Tuning a minibinder against a Mor transcription activator domain

The surface this binder covers is mostly helical, with hydrophobic and aromatic side chains lying among acidic and basic ones. It belongs to a Mor transcription activator domain-containing protein from Lewinellaceae, and the sequence shown may be just one domain of it. The binder, 81 residues long, lays its first two helices against this surface.

Target: MSDYRKHLVDQFENFLAEEYQQYCSRHETPESLQGIITYIVDRNLIPEMNIKKYTILKEFGPVYEGNNHHKTSAVEVLADRYNLSKRTIWGIIKYYSAQADK

Starting binder: PSSIIRAVFSFISSVLRAYFESGDFDSEEANDLLSEYILSVLIKLASIGDSSSDEESIQALMDKNYTKFEKDLRKIEKRNS

Each variant adds mutations to the baseline, the best design so far, and is compared with it. Mutations are always in the binder, and target residues are labelled as such. All structures and changes in binding come from prediction, not experiment.

The first variant, I4→E, R17→Q, E28→D and S40→G, is predicted to impair binding. In the baseline, binder R17 forms salt bridges with target D10 and E13, and binder I4 rests on target L33. Glutamine lacks the charge for those bridges, and glutamate is a poor partner for leucine. Either could matter, but the variant cannot be placed reliably on the target, so its contacts are unknown.

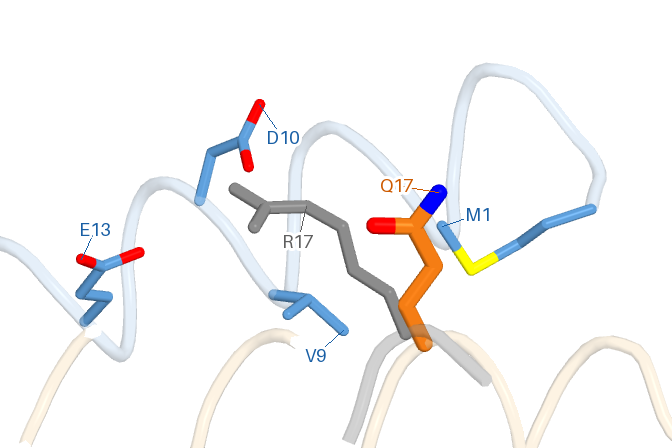
R17→Q near target M1, V9, D10 and E13, with the old side chain in gray, the new one in orange and target residues in blue. In every panel, a dashed line is a polar contact in that particular model; the description keeps to bonds found in a majority of the models.

With P1→T and I5→K, predicted binding is much weaker. Binder P1 only grazes the target, whereas I5, in the first helix, nestles among target Y20, S32, L33 and I36. No dependable pose emerges, but a charge in that largely nonpolar site is the likelier problem.

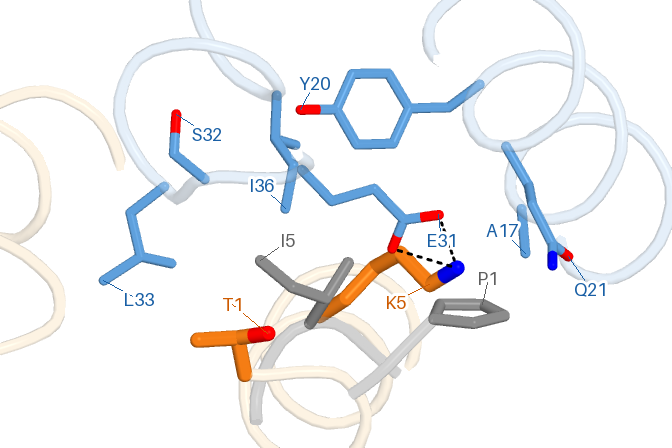
I5→K and P1→T with target A17, Y20, Q21, E31, S32, L33 and I36.

Pairing F25→L with E29→Y has a negative predicted effect. Beforehand, the binder's loop residue F25 lies against target R5, and its E29, in the second helix, brushes target Y95. The new arrangement is too uncertain to explain the loss.

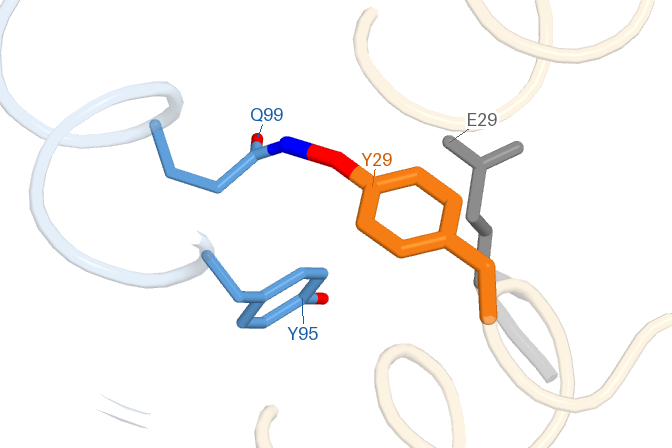
E29→Y beside target Y95 and Q99.

L16→F and L42→M together are predicted to destabilize the complex severely. Binder L16 normally meets target V9 and F12, and binder L42 meets target I37. Both replacements are still hydrophobic, which suggests that size or shape is at fault, although there is no trustworthy pose to confirm it.

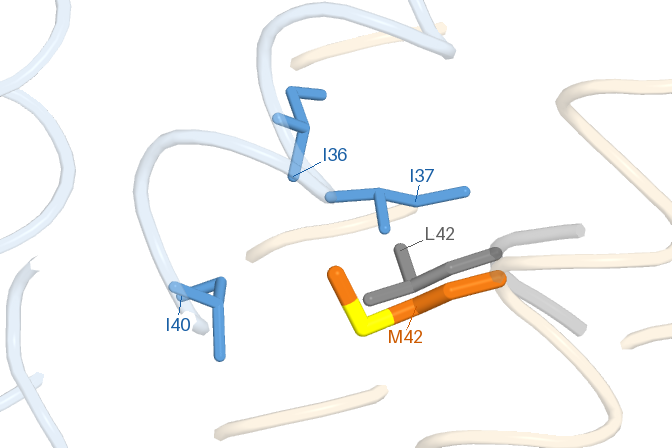
L42→M beside target I36, I37 and I40.

For E21→Q with N31→H, predicted binding is weaker. Glutamine keeps the contact that glutamate makes with target M1, while histidine, like asparagine, only skims target N50, adding a faint touch on target P47. These small differences do not explain the result.

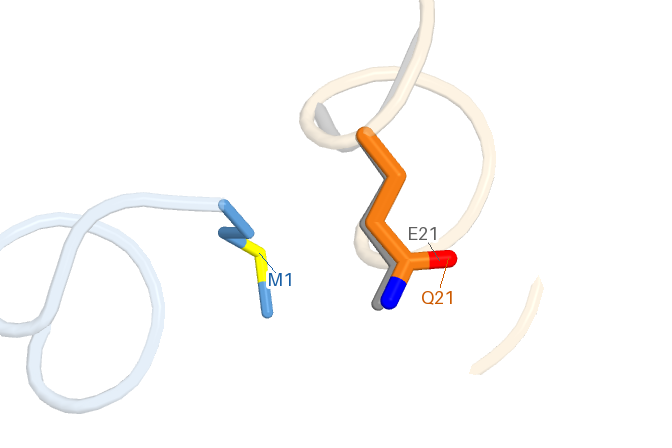
E21→Q next to target M1.

Combining L16→I with E36→F is predicted to stabilize the complex. Binder E36, in the second helix, hardly reaches target Y54 and Y96, but phenylalanine settles against both, as well as target K53 and L57. Isoleucine keeps leucine's partners, target V9 and F12. Burying the new ring is a plausible source of the gain, though neither mutation is tested alone. Both enter the baseline.

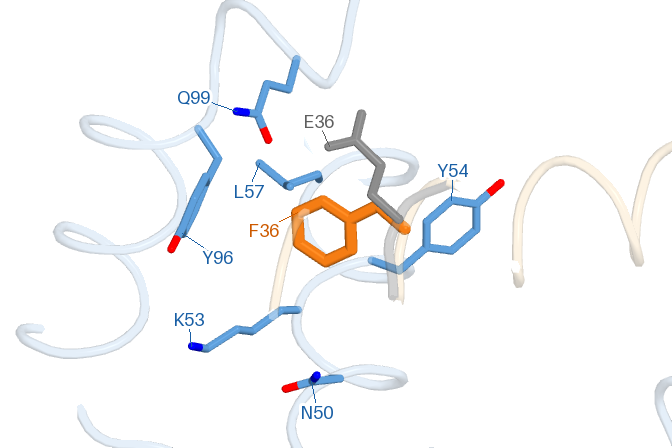
E36→F among target N50, K53, Y54, L57, Y96 and Q99.

A variant carrying P1→R, V8→L, F20→E and L42→V has a strongly negative predicted effect. In the baseline, binder F20 covers target M1, R5 and V9, binder V8 touches target I36, and binder L42 touches target I36 and I37. Swapping a ring for a charge while resizing two hydrophobic side chains may spoil this packing, but the binding geometry is unresolved.

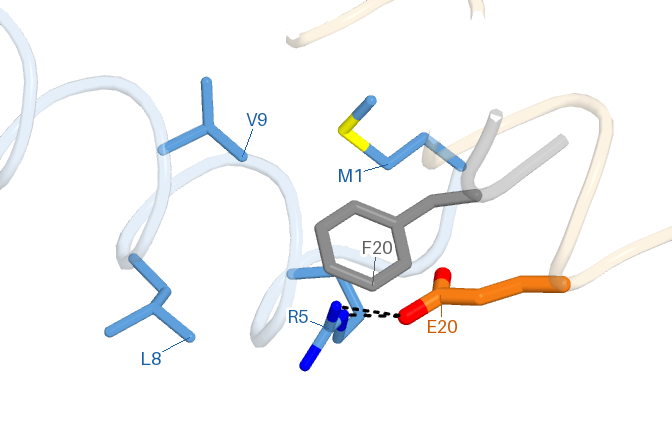
F20→E with target M1, R5, L8 and V9.

F9→Y, F20→V, E21→N and I43→L are together predicted to impair binding greatly. Each position gives something up: 9 loses target Y20, 20 loses target M1 and V9, 21 loses target M1, and 43 loses target I37. Binder I5 also sheds contacts. A new backbone hydrogen bond from position 20 to target R5 apparently cannot offset so much lost packing.

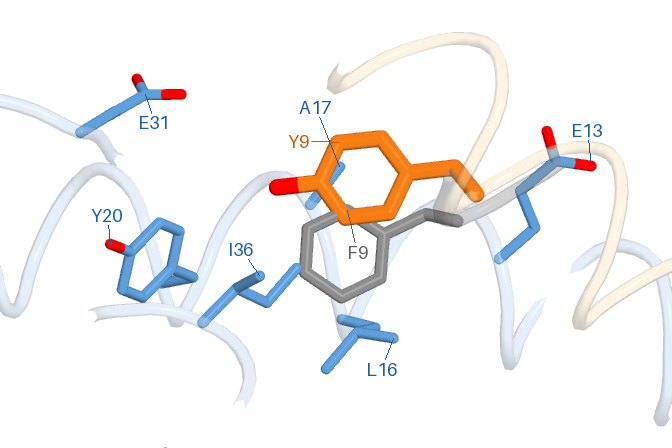
F9→Y among target E13, L16, A17, Y20, E31 and I36.

When S13→K accompanies the reversion I16→L, predicted binding is far weaker. Lysine trades serine's hydrogen bond to target E13 for a salt bridge with target D10, and leucine still meets target V9 and F12. The contacts do not account for so large a drop. Lysine may be too bulky here, or isoleucine may fit position 16 better.

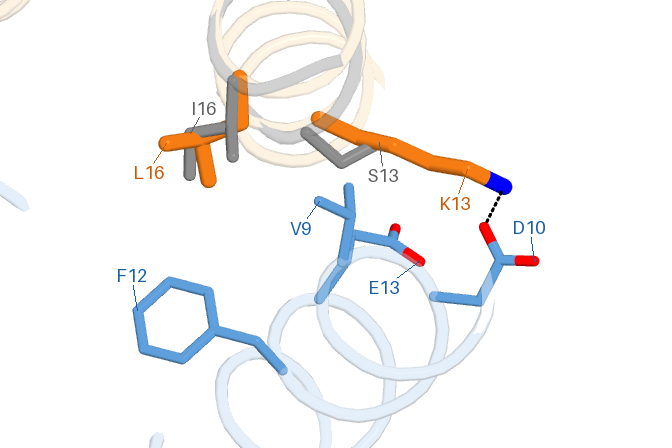
S13→K and I16→L with target V9, D10, F12 and E13.

F9→D with F20→Y is predicted to destabilize the complex markedly. Tyrosine retains the contacts of binder F20, but aspartate loses target Y20 and I36, and binder I5 loses target S32 and L33. The likelier culprit is the small, charged side chain replacing a ring in a hydrophobic pocket.

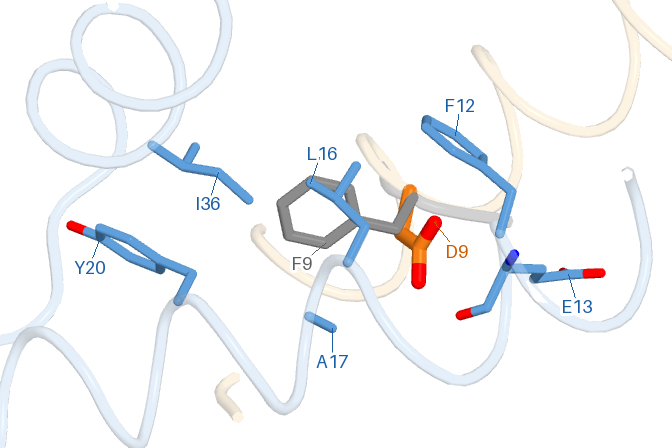
F9→D among target F12, E13, L16, A17, Y20 and I36.

V15→F and S40→D leave predicted binding about the same. Position 15 has no lasting target contact with either side chain. Aspartate keeps serine's contact with target Y54, adding a hydrogen bond to it and a salt bridge with target K58, while binder L45 loses target L33. Polar groups must shed water to pair, which may cancel the benefit. The baseline is unchanged.

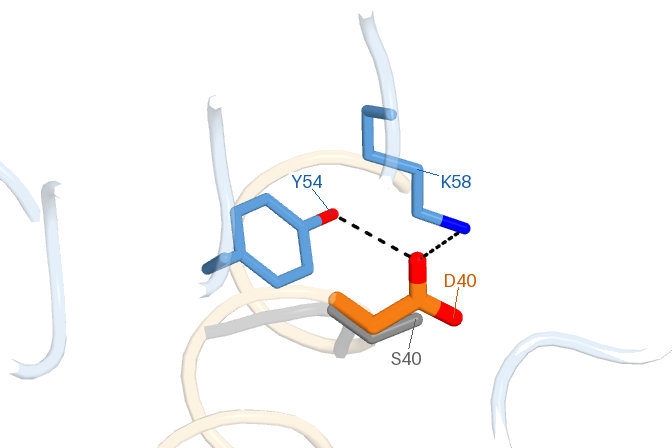
S40→D beside target Y54 and K58.

The predicted effect of D24→V with S35→Y is positive. Binder S35 hydrogen-bonds to target N50, whereas tyrosine spreads across target I46, P47 and N50, and binder D32 takes over the hydrogen bonding. Loop position 24 makes no steady contact before or after, so the broader packing is the more visible explanation, though valine could act indirectly. Both mutations are carried forward.

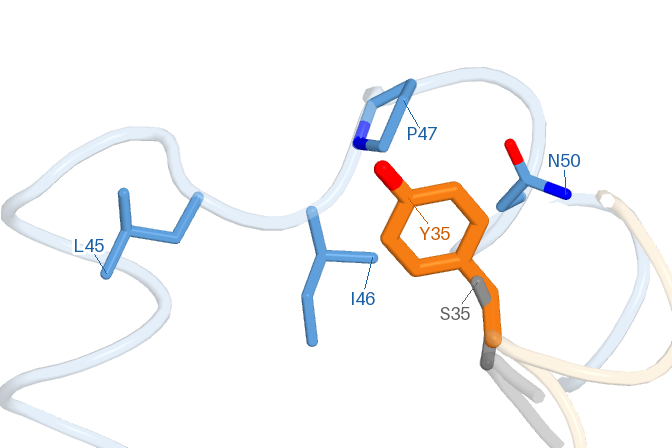
S35→Y with target L45, I46, P47 and N50.

Introducing F36→L and L45→M is predicted to impair binding. Leucine still reaches target Y54 and L57 and exchanges target Q99 for Y96, while methionine gains packing against target L33 and I36. Binder P1 and F9 each lose a partner. Leucine may fill its site less fully than the ring, but the two mutations cannot be separated.

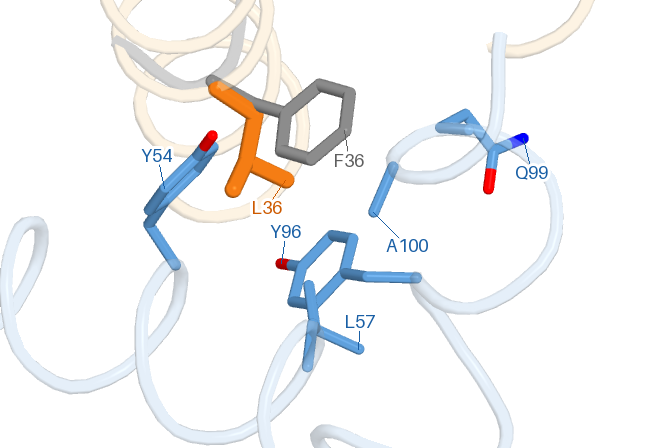
F36→L among target Y54, L57, Y96, Q99 and A100.

With I5→E and V8→Y, the predicted effect is strongly negative. Glutamate forms hydrogen bonds to target Y20 and the backbone of target S32, but loses target L33 and lies near the like charge of target E31. Tyrosine stays on target I36. Taken with the earlier lysine variant, this suggests that position 5 dislikes either charge.

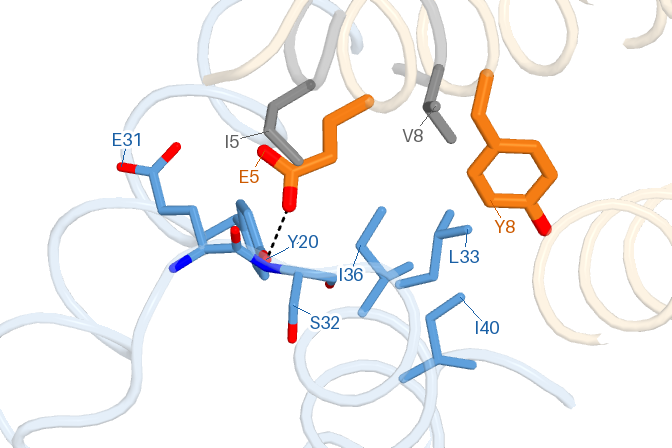
I5→E and V8→Y with target Y20, E31, S32, L33, I36 and I40.

P1→A plus S40→G makes no appreciable difference to predicted binding. Alanine gives up proline's contact with target A17, while binder R6 picks up target E13, N14 and A17. Glycine, like serine in this baseline, scarcely meets target Y54. Both replaced side chains seem dispensable, and neither mutation is kept.

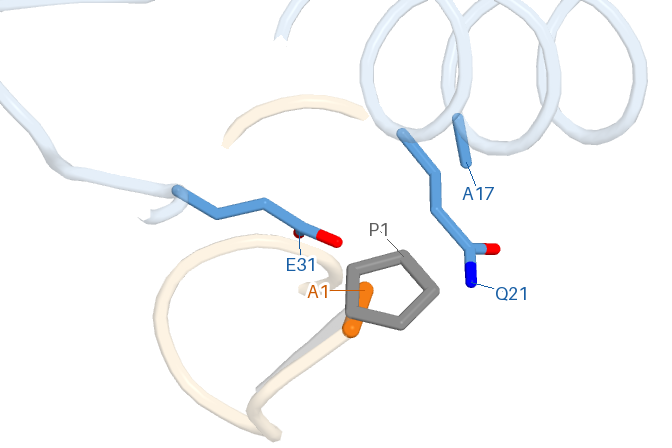
P1→A near target A17, Q21 and E31.

The set V8→A, Y35→F, F36→L and S40→D is predicted to destabilize the complex. Phenylalanine preserves the contacts of binder Y35, and aspartate again engages target Y54 and K58. However, alanine nearly loses target I36, and leucine keeps target Y54 but not L57 or Q99. Shrinking two hydrophobic side chains probably outweighs the added polar contacts.

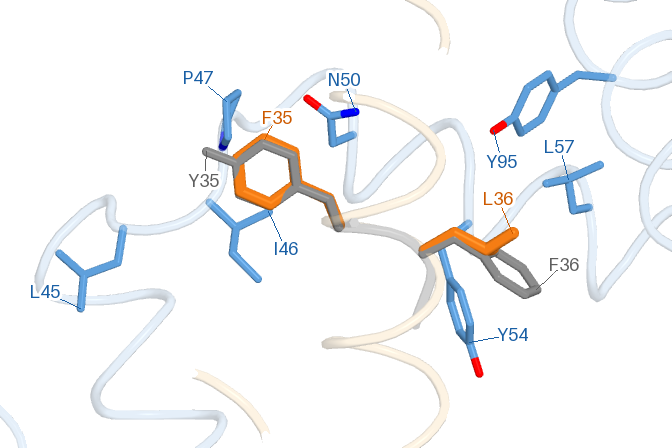
Y35→F and F36→L with target L45, I46, P47, N50, Y54, L57 and Y95.

Together, I4→L, S13→A, F25→E and S40→D are predicted to improve binding. Leucine reaches target L33, which binder I4 does not steadily touch in this baseline. Alanine sits against target E13 without serine's hydrogen bond, so that bond seems unnecessary. Glutamate replaces ring packing on target R5 with a salt bridge, and aspartate pairs with target Y54 and K58. Because S40→D also appears in a neutral and an unfavorable variant, it cannot take the credit alone. All four join the baseline.

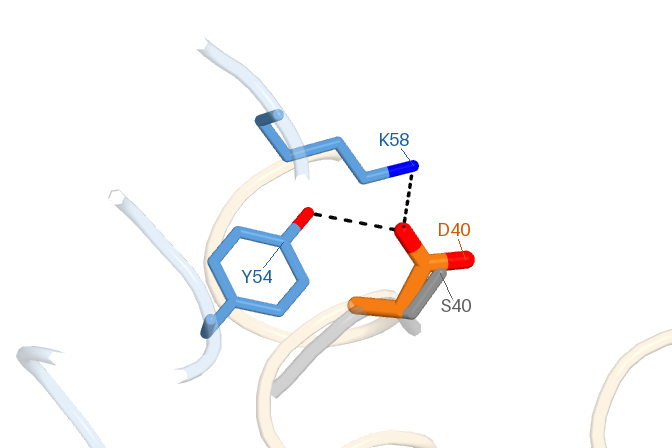
S40→D with target Y54 and K58.

After L42→Y and D72→Q, predicted binding is much weaker. Tyrosine meets target I36, I37 and I40, just as leucine does, and position 72, in the third helix, remains at the fringe of target Q99. Binder I5, F9 and L33 each lose a partner, so the larger ring may wedge the surfaces apart.

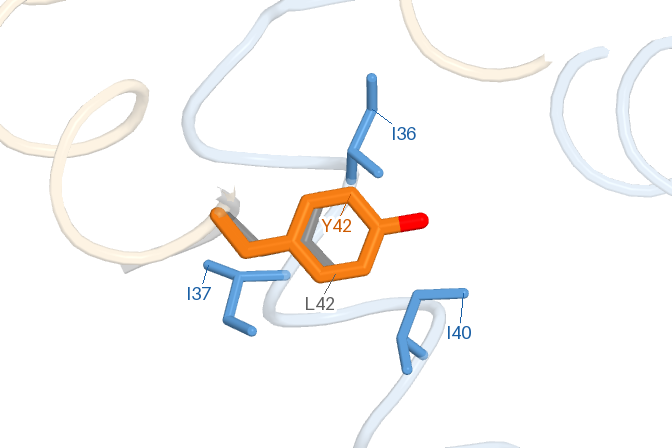
L42→Y beside target I36, I37 and I40.

The best design overall carries I4→L, S13→A, L16→I, D24→V, F25→E, S35→Y, E36→F and S40→D. Its predicted binding is far stronger than that of the starting binder, and its interface is modelled with confidence.

Final binder: PSSLIRAVFSFIASVIRAYFESGVEDSEEANDLLYFYILDVLIKLASIGDSSSDEESIQALMDKNYTKFEKDLRKIEKRNS

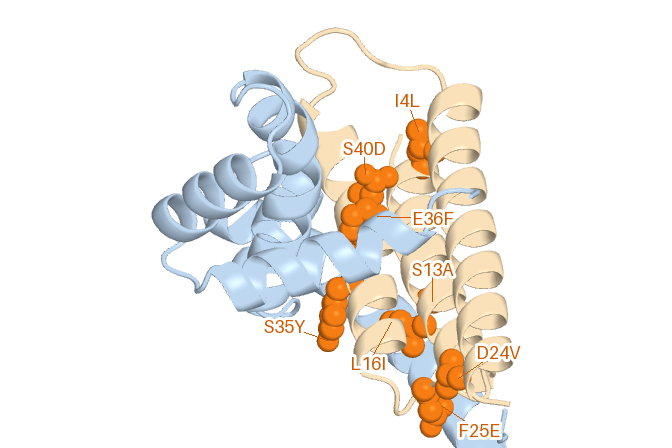
The final complex, with the target in pale blue, the binder in pale orange and side chains that differ from the start as orange spheres.

The predictions favor a closely fitted hydrophobic face spanning two binder helices. On the first, this means isoleucine at 5 against target Y20 and L33, valine at 8 against target I36, and phenylalanine at 9 among target L16, A17, Y20 and I36. A small residue suits 13, followed by isoleucine at 16 and a ring at 20, both beside target V9. On the second, aromatic side chains are favored at 35, over target I46 and P47, and at 36, against target Y54 and L57. The binder's aliphatic L39, L42 and I43 cover the target's isoleucines.

Around that core, the favored design matches charges: binder R17 with target D10 and E13, and binder acids at 25, 32 and 40 with target R5, K53 and K58, respectively. Since mutations come in groups, these preferences are inferences. The predictions argue against charges at 5, 9 or 20, lysine at 13, smaller side chains at 8 or 36, and replacing leucine at 42, where methionine, valine and tyrosine all appear in variants with much weaker predicted binding. They also caution against giving up hydrophobic packing to gain a hydrogen bond or salt bridge.